# Fitting an antibody to the surface of ImmR

The surface our binder covers is a patch of helices and connecting loops, rich in side chains of both charges. It belongs to ImmR, a helix-turn-helix transcriptional regulator from Bacteroidota. The binder is an antibody Fv, with a heavy and a light chain.

Target sequence: METQALKELGRIIREKREEKGLTQIEVADKAELDRNYIGMVERGERNPSYLSLIKIAKGLNITVDQLIKP

Starting design: VH: QVQLQESGPGLVKPSETLSLTCSVSGASSSRPIWIWIRQPAGKGLEWIGRFHKGAPDAYNPSLRSRVTMSVDTSKNQFSLKLTSVTAADTAVYYCARLEYIKTYGKSEIYWGQGTLVTVSS VL: DIQMTQSPATLSASVGDRVSITCRASQSVDDYLAWYQQKPGKAPKLLIYKASTLQSGVPSRFSGSGSGSEFTLTISSLQPDDFAIYYCQQTDSGIYTFGQGTKVEIK

Backbone model:
Amino acid sequence: METQALKELGRIIREKREEKGLTQIEVADKAELDRNYIGMVERGERNPSYLSLIKIAKGLNITVDQLIKP
Amino acid sequence: QVQLQESGPGLVKPSETLSLTCSVSGASSSRPIWIWIRQPAGKGLEWIGRFHKGAPDAYNPSLRSRVTMSVDTSKNQFSLKLTSVTAADTAVYYCARLEYIKTYGKSEIYWGQGTLVTVSS
Amino acid sequence: DIQMTQSPATLSASVGDRVSITCRASQSVDDYLAWYQQKPGKAPKLLIYKASTLQSGVPSRFSGSGSGSEFTLTISSLQPDDFAIYYCQQTDSGIYTFGQGTKVEIK
């Protein structure tokens, strides 16, 4: 259940990033996160904190609610 | 110290292919972002395209059908090919490289000095 | 793609003047906006990134402001070294479009 939720979050992040034409490293830089972090989150290998989600959303120039689709 | 230098023929005939190579020294990043930009005489900067290993290439839509980019990692070289050139493609061509700097936790952009390519008979 | 429009196209000013250049984006780019300076025969030099953050080594008389779709580059007291062409560039989307440039020239 947790693994499926993390994979779904990762899929949403990848979708939003690709819509912007950005690489994972570019988003990590914009979000002020470790250069490998976006890749790990997109693959479902990390459970980002809420503050990390805020940083990711900022790096994608979207709102956090766009990452947590009901 | 990261240094970039563009090289290639300064003169290209119309309808032929413009080919440029960007050589880099002093760089340490394994997955930099490589960029081509050009500037016609007396005009503004025009972004051509971006290459990043493991990501889809991005191209200026007006040039997409004519542009190919590639990287030779063993030589640390970034190449541009622009097909079917006309006089409108005469410009100074710059390569640039976005290099992640571990000690600062951020990326820095480096530009080459530029090389003039003239398209003329 | 995101279009960037600068104004004015040319700005005539004297040493010591306070000058401002405006850049407008066709859609919101948040604060993902860079400013470059270019002198004749030289590659562009990054001045400001993320709308207001001064690049290392750039004099403090340069400042950037704005967010969303409208941005301003300000030079508080123009120096002889500042007569150049200035470009904004959006860095929100992966097609990093430039403004058309603003030439700052001696009055």
């Amino acid at each position: 259940m947790e693994t499926q939720a993390l994979k779904e979050l990762g899929r949403i992040i990848r979708e939003k990033r690709e819509e912007k034409g950005l690489t994972q490293i570019e988003v990590a830089d914009k979000a002020e996160l470790d250069r490998n972090y976006i890749g790990m989150v997109e693959r479902g290998e990390r459970n980002p904190s809420y503050l990390s989600l805020i940083k990711i959303a900022k790096g994608l120039n979207i709102t956090v609610d766009q990452l947590i689709k009901p | 110290q990261v240094q970039l230098q563009e090289s290639g023929p300064g003169l290209v005939k119309p309808s032929e292919t413009l080919s440029l190579t960007c050589s880099v020294s002093g760089a340490s990043s394994s997955r930099p972002i490589w960029i081509w930009i050009r500037q016609p005489a007396g005009k503004g900067l025009e972004w051509i395209g971006r290459f990043h290993k493991g990501a889809p290439d991005a191209y200026n839509p007006s040039l997409r059908s004519r542009v190919t980019m590639s990287v030779d990692t063993s030589k640390n070289q970034f190449s541009l090919k622009l097909t079917s050139v006309t006089a409108a493609d005469t410009a100074v061509y710059y390569c640039a490289r976005l290099e992640y700097i571990k000690t600062y936790g951020k990326s820095e952009i480096y530009w080459g000095q530029g090389t003039l390519v003239t398209v003329s008979s | 793609d995101i279009q960037m429009t600068q104004s004015p196209a040319t700005l005539s000013a004297s040493v010591g003047d306070r000058v401002s250049i405006t850049c407008r984006a066709s859609q919101s780019v948040d604060d993902y906006l860079a400013w470059y300076q270019q002198k004749p025969g030289k590659a562009p030099k990054l001045l400001i990134y993320k709308a207001s953050t001064l690049q290392s080594g750039v004099p403090s008389r340069f400042s950037g402001s704005g967010s969303g779709s409208e941005f301003t580059l300000t030079i508080s007291s123009l120096q002889p070294d500042d007569f150049a062409i200035y470009y904004c560039q959006q860095t929100d989307s992966g097609i990093y479009t430039f403004g058309q440039g603003t030439k700052v020239e001696i009055k």

Everything said here about structure and binding comes from computed predictions, not from measurements. Residues are numbered sequentially along each chain, and binder residues are labelled heavy or light. At each step we compare a variant with the parent sequence, the best design so far. We begin with a design that the model cannot place on the target with confidence.

## Light D30E and light G94K

Do light D30E and G94K improve complementarity with the target? No, predicted binding worsens.

The first change lengthens an acid in CDR-L1, and the second puts a long, positive side chain on a flexible glycine position in CDR-L3. Neither design has a reliable pose, so contacts cannot explain the loss, and we cannot divide the blame. Both changes are dropped.

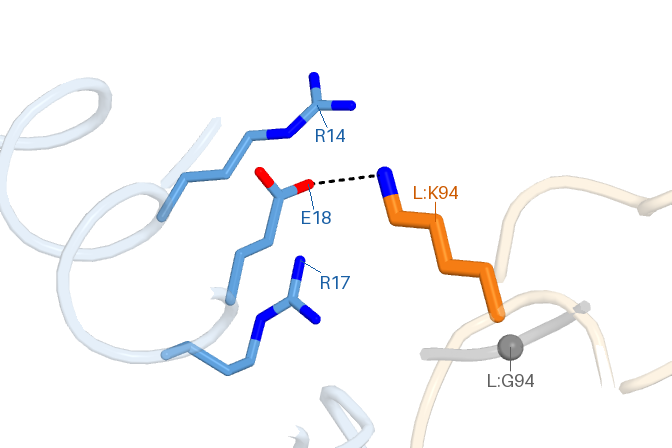
Light G94K near target Arg14, Arg17 and Glu18, with the old binder laid onto the new pose, the old side chain gray, the new one orange and target residues blue. Dashes in these pictures mark polar contacts in a single prediction; the description keeps to bonds found in a majority of the models.

## Heavy R50L

Give me a call on heavy R50L: keep, cut, or indifferent? Cut; modelled binding worsens.

Leucine removes a positive charge and several hydrogen-bond donors from CDR-H2. That chemistry may matter, but with the placement still uncertain we cannot point to a lost partner. Heavy Arg50 stays.

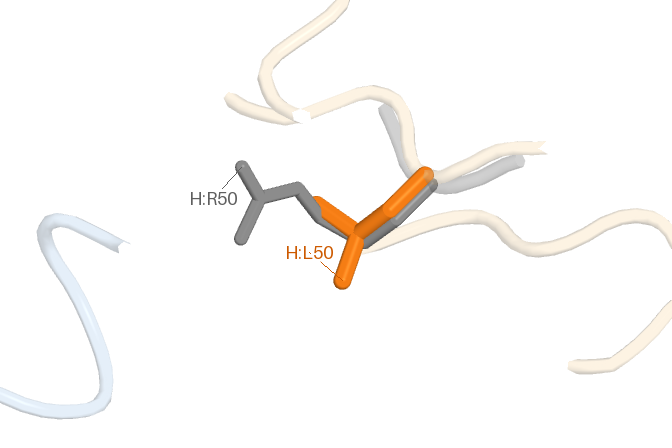
Heavy R50L, with the old binder laid onto the new pose and no target residue close enough to draw.

## Heavy A55S and light Y32E

Would you expect heavy A55S with light Y32E to destabilise the complex? Yes, the predicted complex is less stable.

CDR-H2 gains a hydroxyl, while CDR-L1 trades an aromatic ring for an acid. Again there are no trustworthy contacts to consult, and either change could be responsible. We carry neither forward.

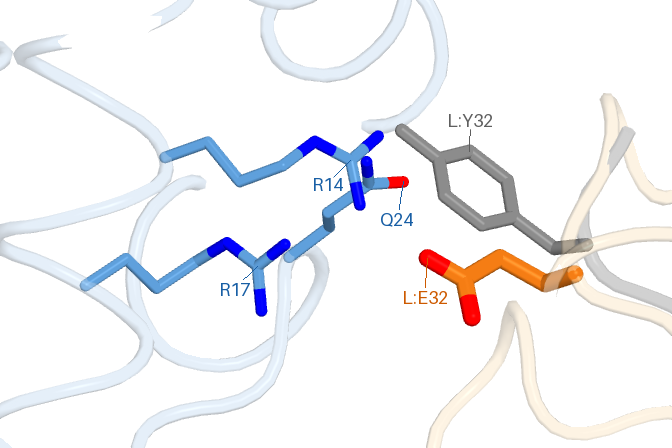
Light Y32E near target Arg14, Arg17 and Gln24, with the old binder laid onto the new pose.

## Heavy G105N

Does heavy G105N make for a better fit? No, predicted binding is about the same.

Asparagine adds a polar amide to CDR-H3 and restricts the backbone more than glycine does. The pose remains unresolved, and we keep the parent sequence.

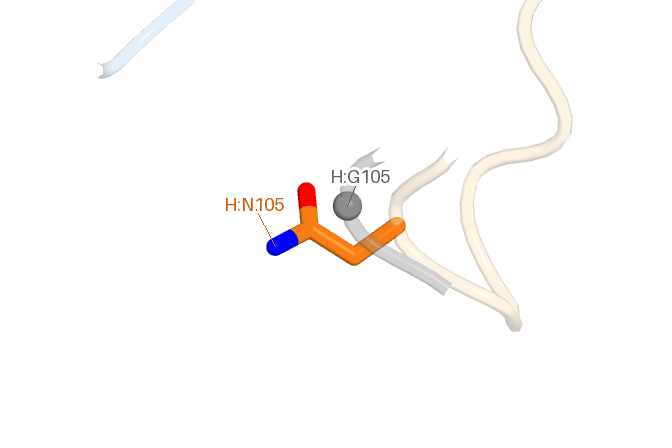
Heavy G105N, with no target residue close enough to draw.

## Heavy A58Y and light D31E

What is your call on heavy A58Y together with light D31E? Keep; predicted binding improves.

We now have a pose we can read. Heavy Tyr58, in CDR-H2, rests against target Gly21, where the absence of a side chain leaves backbone open to a flat ring. Light Glu31, in CDR-L1, forms a salt bridge with target Lys58, perhaps helped by its extra methylene of reach. Both are plausible gains, but this step cannot separate them. The pair enters the parent sequence.

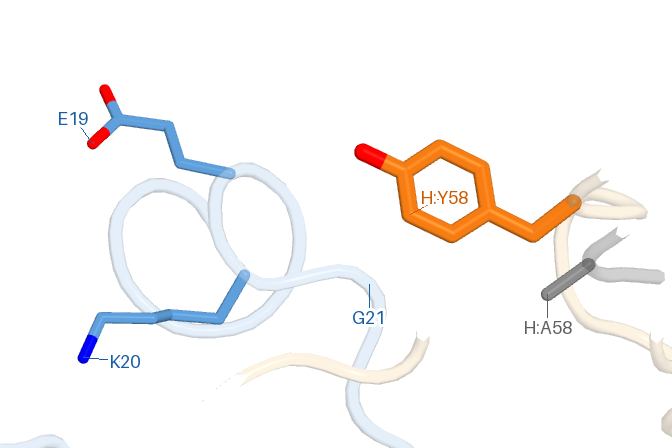
Heavy A58Y beside target Glu19, Lys20 and Gly21.

## Light S93R

Should light S93R destabilise the complex? Yes, the model expects a less stable complex.

Light Ser93, in CDR-L3, only grazes target Lys20 and Leu22. With arginine there, the binder no longer has a dependable placement. A likely reason is that we have brought a bulky positive group close to a lysine. Serine stays.

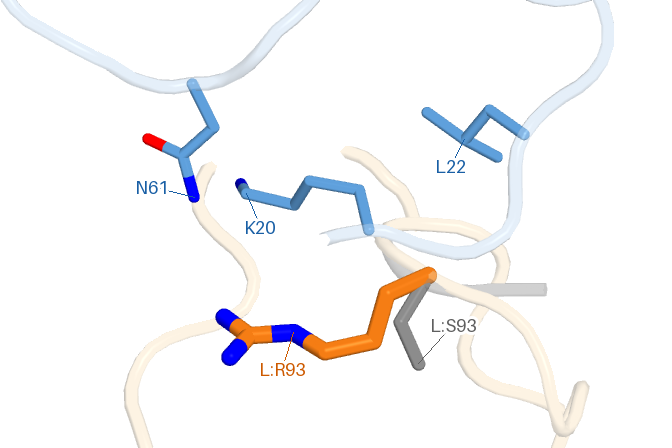
Light S93R beside target Lys20, Leu22 and Asn61.

## Heavy L98D

Does heavy L98D improve complementarity at the interface? No, computed binding worsens.

Heavy Leu98, in CDR-H3, makes glancing contact with target Glu26, and the aspartate variant loses the clear pose. Two carboxylates close together would repel, and the change may also disturb packing at the base of the loop. Even a marginal contact can restrict which side chains fit. We retain leucine.

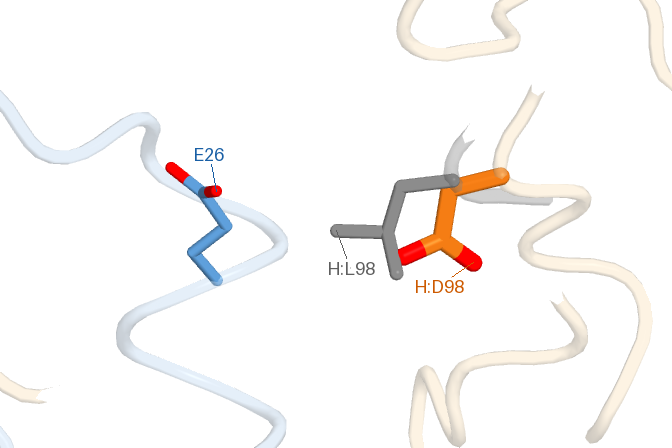
Heavy L98D beside target Glu26.

## Light Y32W

Keep, cut, or indifferent for light Y32W? Keep; modelled binding improves.

Light Tyr32 already lies against target Lys30 and hydrogen-bonds to the backbone of target Lys58. Tryptophan preserves both interactions and extends the packing to target Lys58 and Gly59. Nearby, the backbone of light Asp92 gains a hydrogen bond to target Lys30.

Remember that a lysine has a hydrocarbon stem beneath its charge. The broader indole probably covers more of those stems while still offering a hydrogen-bond donor. Light Trp32 joins the parent sequence.

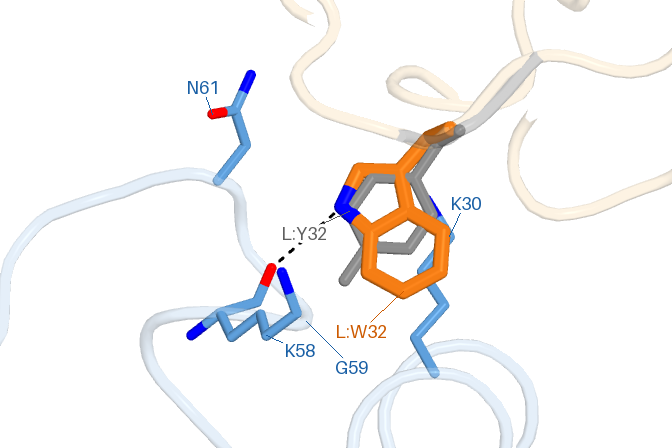
Light Y32W among target Lys30, Lys58, Gly59 and Asn61.

## Heavy Y100F and light W32N

Would you expect heavy Y100F with light W32N to destabilise the complex? Yes, predicted stability falls sharply.

In the parent sequence, heavy Tyr100 of CDR-H3 leans on target Arg35, and light Trp32 spans target Lys30, Lys58 and Gly59. The variant cannot be placed reliably. Phenylalanine keeps its ring, whereas asparagine gives up the whole aromatic surface, so I suspect the light-chain change more, though it is not tested alone. Both are discarded.

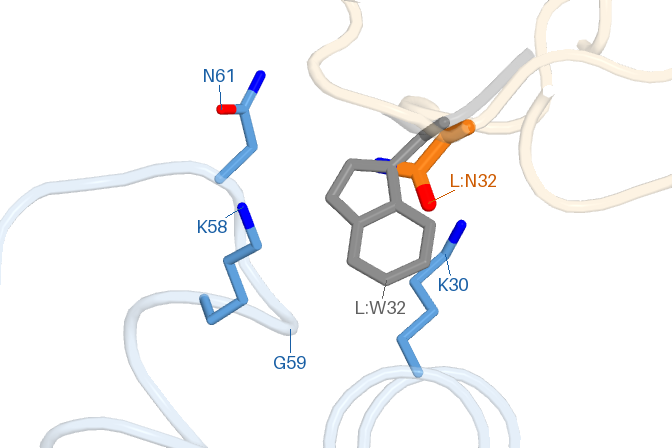
Light W32N among target Lys30, Lys58, Gly59 and Asn61.

## Heavy S107I

Does heavy S107I improve the fit to the target? No, expected binding is essentially unchanged.

Heavy Ser107, in CDR-H3, hydrogen-bonds to target Asp29. Isoleucine bonds to that residue through its backbone and packs against target Ile25, Glu26 and Asp29. Why does more contact bring no gain? Perhaps the packing only repays the cost of putting a nonpolar group beside two acids. Serine remains.

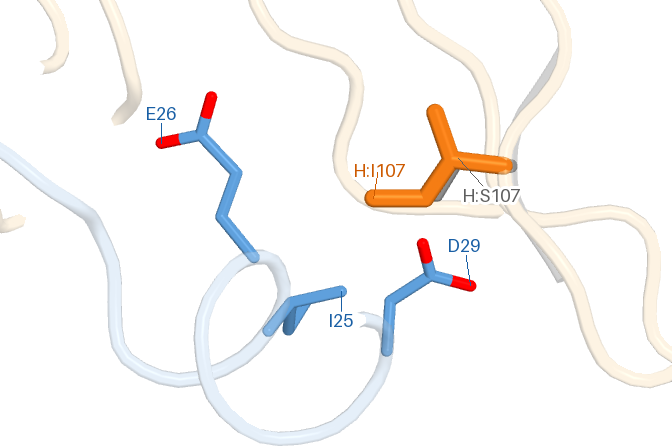
Heavy S107I beside target Ile25, Glu26 and Asp29.

## Light S93D

Your call on light S93D? Keep; binding is predicted to improve.

Where serine brushes target Lys20 and Leu22, aspartate settles against Lys20. The model shows no salt bridge from this residue, but a negative charge near the lysine should be favourable, which also fits the loss with arginine. We carry light Asp93 forward.

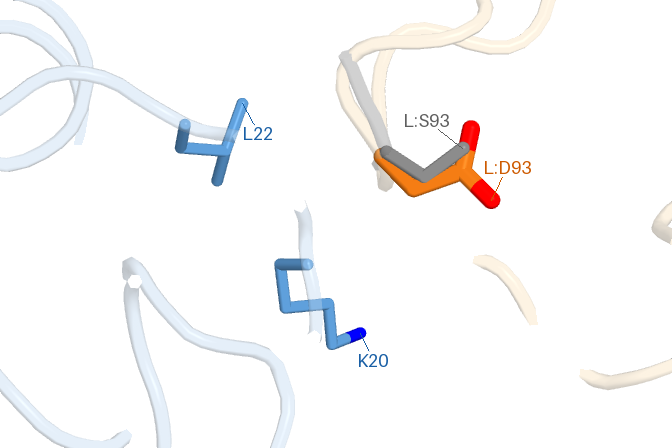
Light S93D beside target Lys20 and Leu22.

## Light D30T

Would light D30T destabilise the complex? No, computed stability stays about the same.

Light Asp30, in CDR-L1, forms a salt bridge with target Lys58 and packs against target Asn61. Threonine keeps the packing and gives up the bridge. Exposed salt bridges often contribute little, and neighbouring light Glu31 may satisfy that lysine well enough. With nothing gained, we keep aspartate.

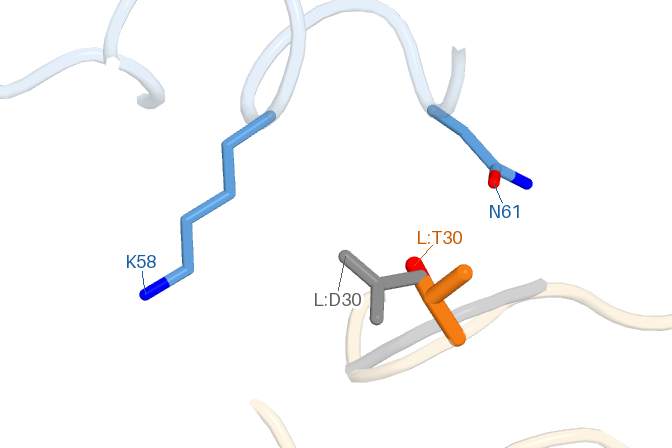
Light D30T beside target Lys58 and Asn61.

## Light D93W

Does light D93W improve complementarity? No, predicted binding worsens.

Both side chains pack against target Lys20, so the contacts alone do not explain the difference. Presumably the ring cannot make up for the lost negative charge. An indole beside a lysine is no automatic gain, and aspartate stays.

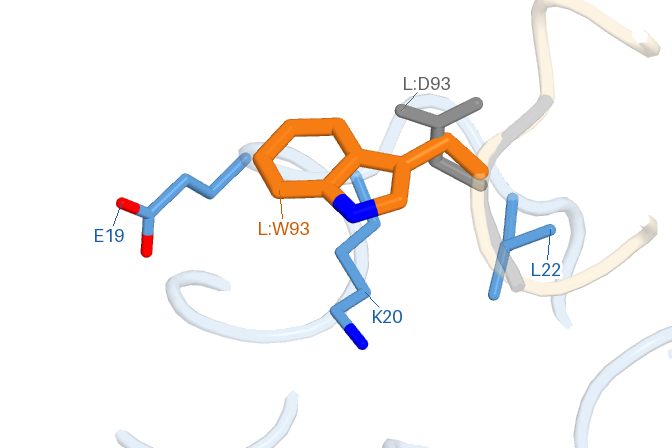
Light D93W beside target Glu19, Lys20 and Leu22.

## Heavy Y58G

Keep, cut, or indifferent for heavy Y58G? Cut; binding worsens in the model.

Tyrosine covers target Gly21, while glycine makes no consistent contact with the target. This single change supports a contribution from the ring, although glycine may also loosen the backbone. It does not tell us what light Glu31 contributes. We hold on to heavy Tyr58.

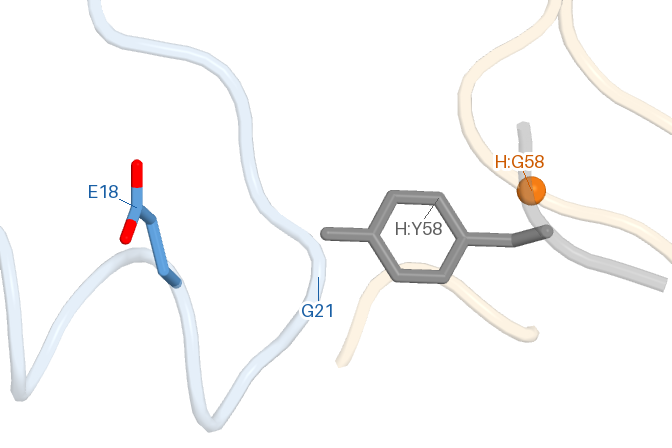
Heavy Y58G near target Glu18 and Gly21.

## Light D93G

Do you expect light D93G to destabilise the complex? Yes, the predicted loss is large.

The packing of aspartate against target Lys20 gives way to faint contact with Lys20 and Leu22. Serine has similarly faint contacts, so these may not be the whole explanation. Glycine removes the charge and, next to light Gly94, may leave CDR-L3 too flexible. Light Asp93 stays.

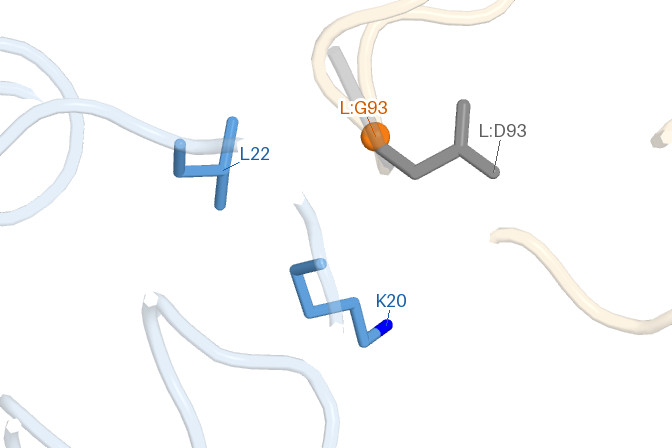
Light D93G beside target Lys20 and Leu22.

## Light W32E and light D92S

Do light W32E and D92S improve complementarity with the target? No, predicted binding is far worse.

We give up the tryptophan's packing and its hydrogen bond to the target backbone. We also remove light Asp92, which forms a salt bridge with target Lys20, bonds through its backbone to Lys30, and both packs against and hydrogen-bonds to Asn61. No credible pose remains. An acid at light 32 might seem suited to the nearby lysines, but it does not rescue this pair. We cannot apportion the loss, and both changes are dropped.

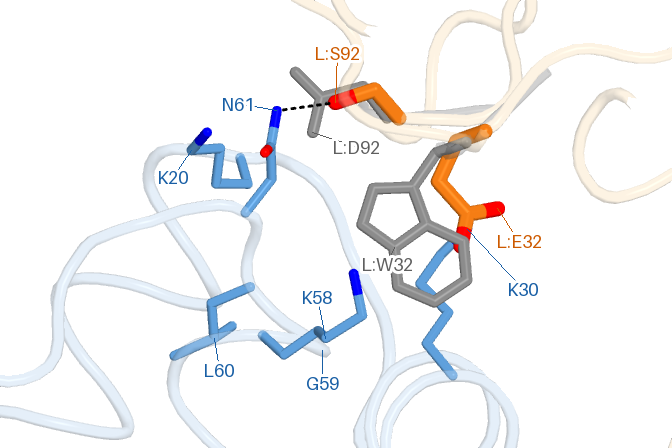
Light D92S and W32E among target Lys20, Lys30, Lys58, Gly59, Leu60 and Asn61.

## The resulting design

The best design carries heavy A58Y and light D31E, Y32W and S93D. Its predicted binding is far better than that of the starting design, although confidence in the interface is only moderate.

Final design: VH: QVQLQESGPGLVKPSETLSLTCSVSGASSSRPIWIWIRQPAGKGLEWIGRFHKGAPDYYNPSLRSRVTMSVDTSKNQFSLKLTSVTAADTAVYYCARLEYIKTYGKSEIYWGQGTLVTVSS VL: DIQMTQSPATLSASVGDRVSITCRASQSVDEWLAWYQQKPGKAPKLLIYKASTLQSGVPSRFSGSGSGSEFTLTISSLQPDDFAIYYCQQTDDGIYTFGQGTKVEIK

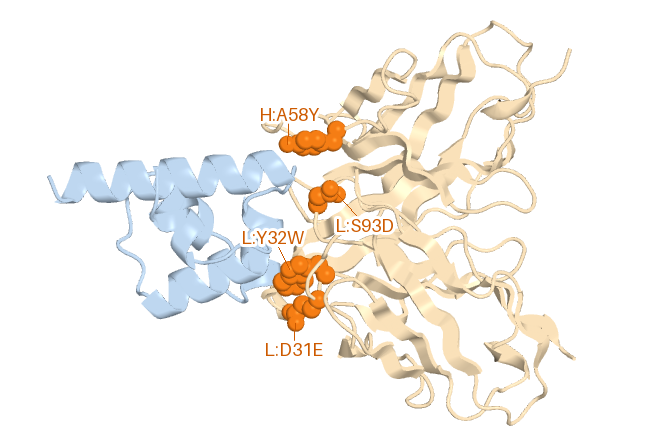
The whole final complex, with the target pale blue, the binder pale orange and the side chains that differ from the start as orange spheres.

## What does this target want from a binder?

The predictions favour a light chain that meets the target's lysines with one broad aromatic ring and several acids. Tryptophan at light 32 covers target Lys30, Lys58 and Gly59. Light Asp92 and Asp93 engage target Lys20, while light Glu31 and Asp30 pair with Lys58, though threonine serves about as well at light 30.

On the heavy chain, they favour tyrosine at 58 over target Gly21. In the final model, heavy Arg50 bonds to the backbone of that glycine and forms a salt bridge with target Glu26, which may explain why leucine does worse there. Heavy Leu98 and light Tyr96 also meet Glu26, heavy Tyr100 rests on target Arg35, and light Lys50 pairs with target Glu32, although the last three binder residues are not tested individually.

The predictions argue against arginine, tryptophan or glycine at light 93, an acid at heavy 98, and glycine at heavy 58. Every variant with a non-aromatic residue at light 32 also fares worse, always alongside a second change. Extra nonpolar contact at heavy 107 brings no clear benefit, so the computed preference is for matched charges and well-placed rings over added contact for its own sake.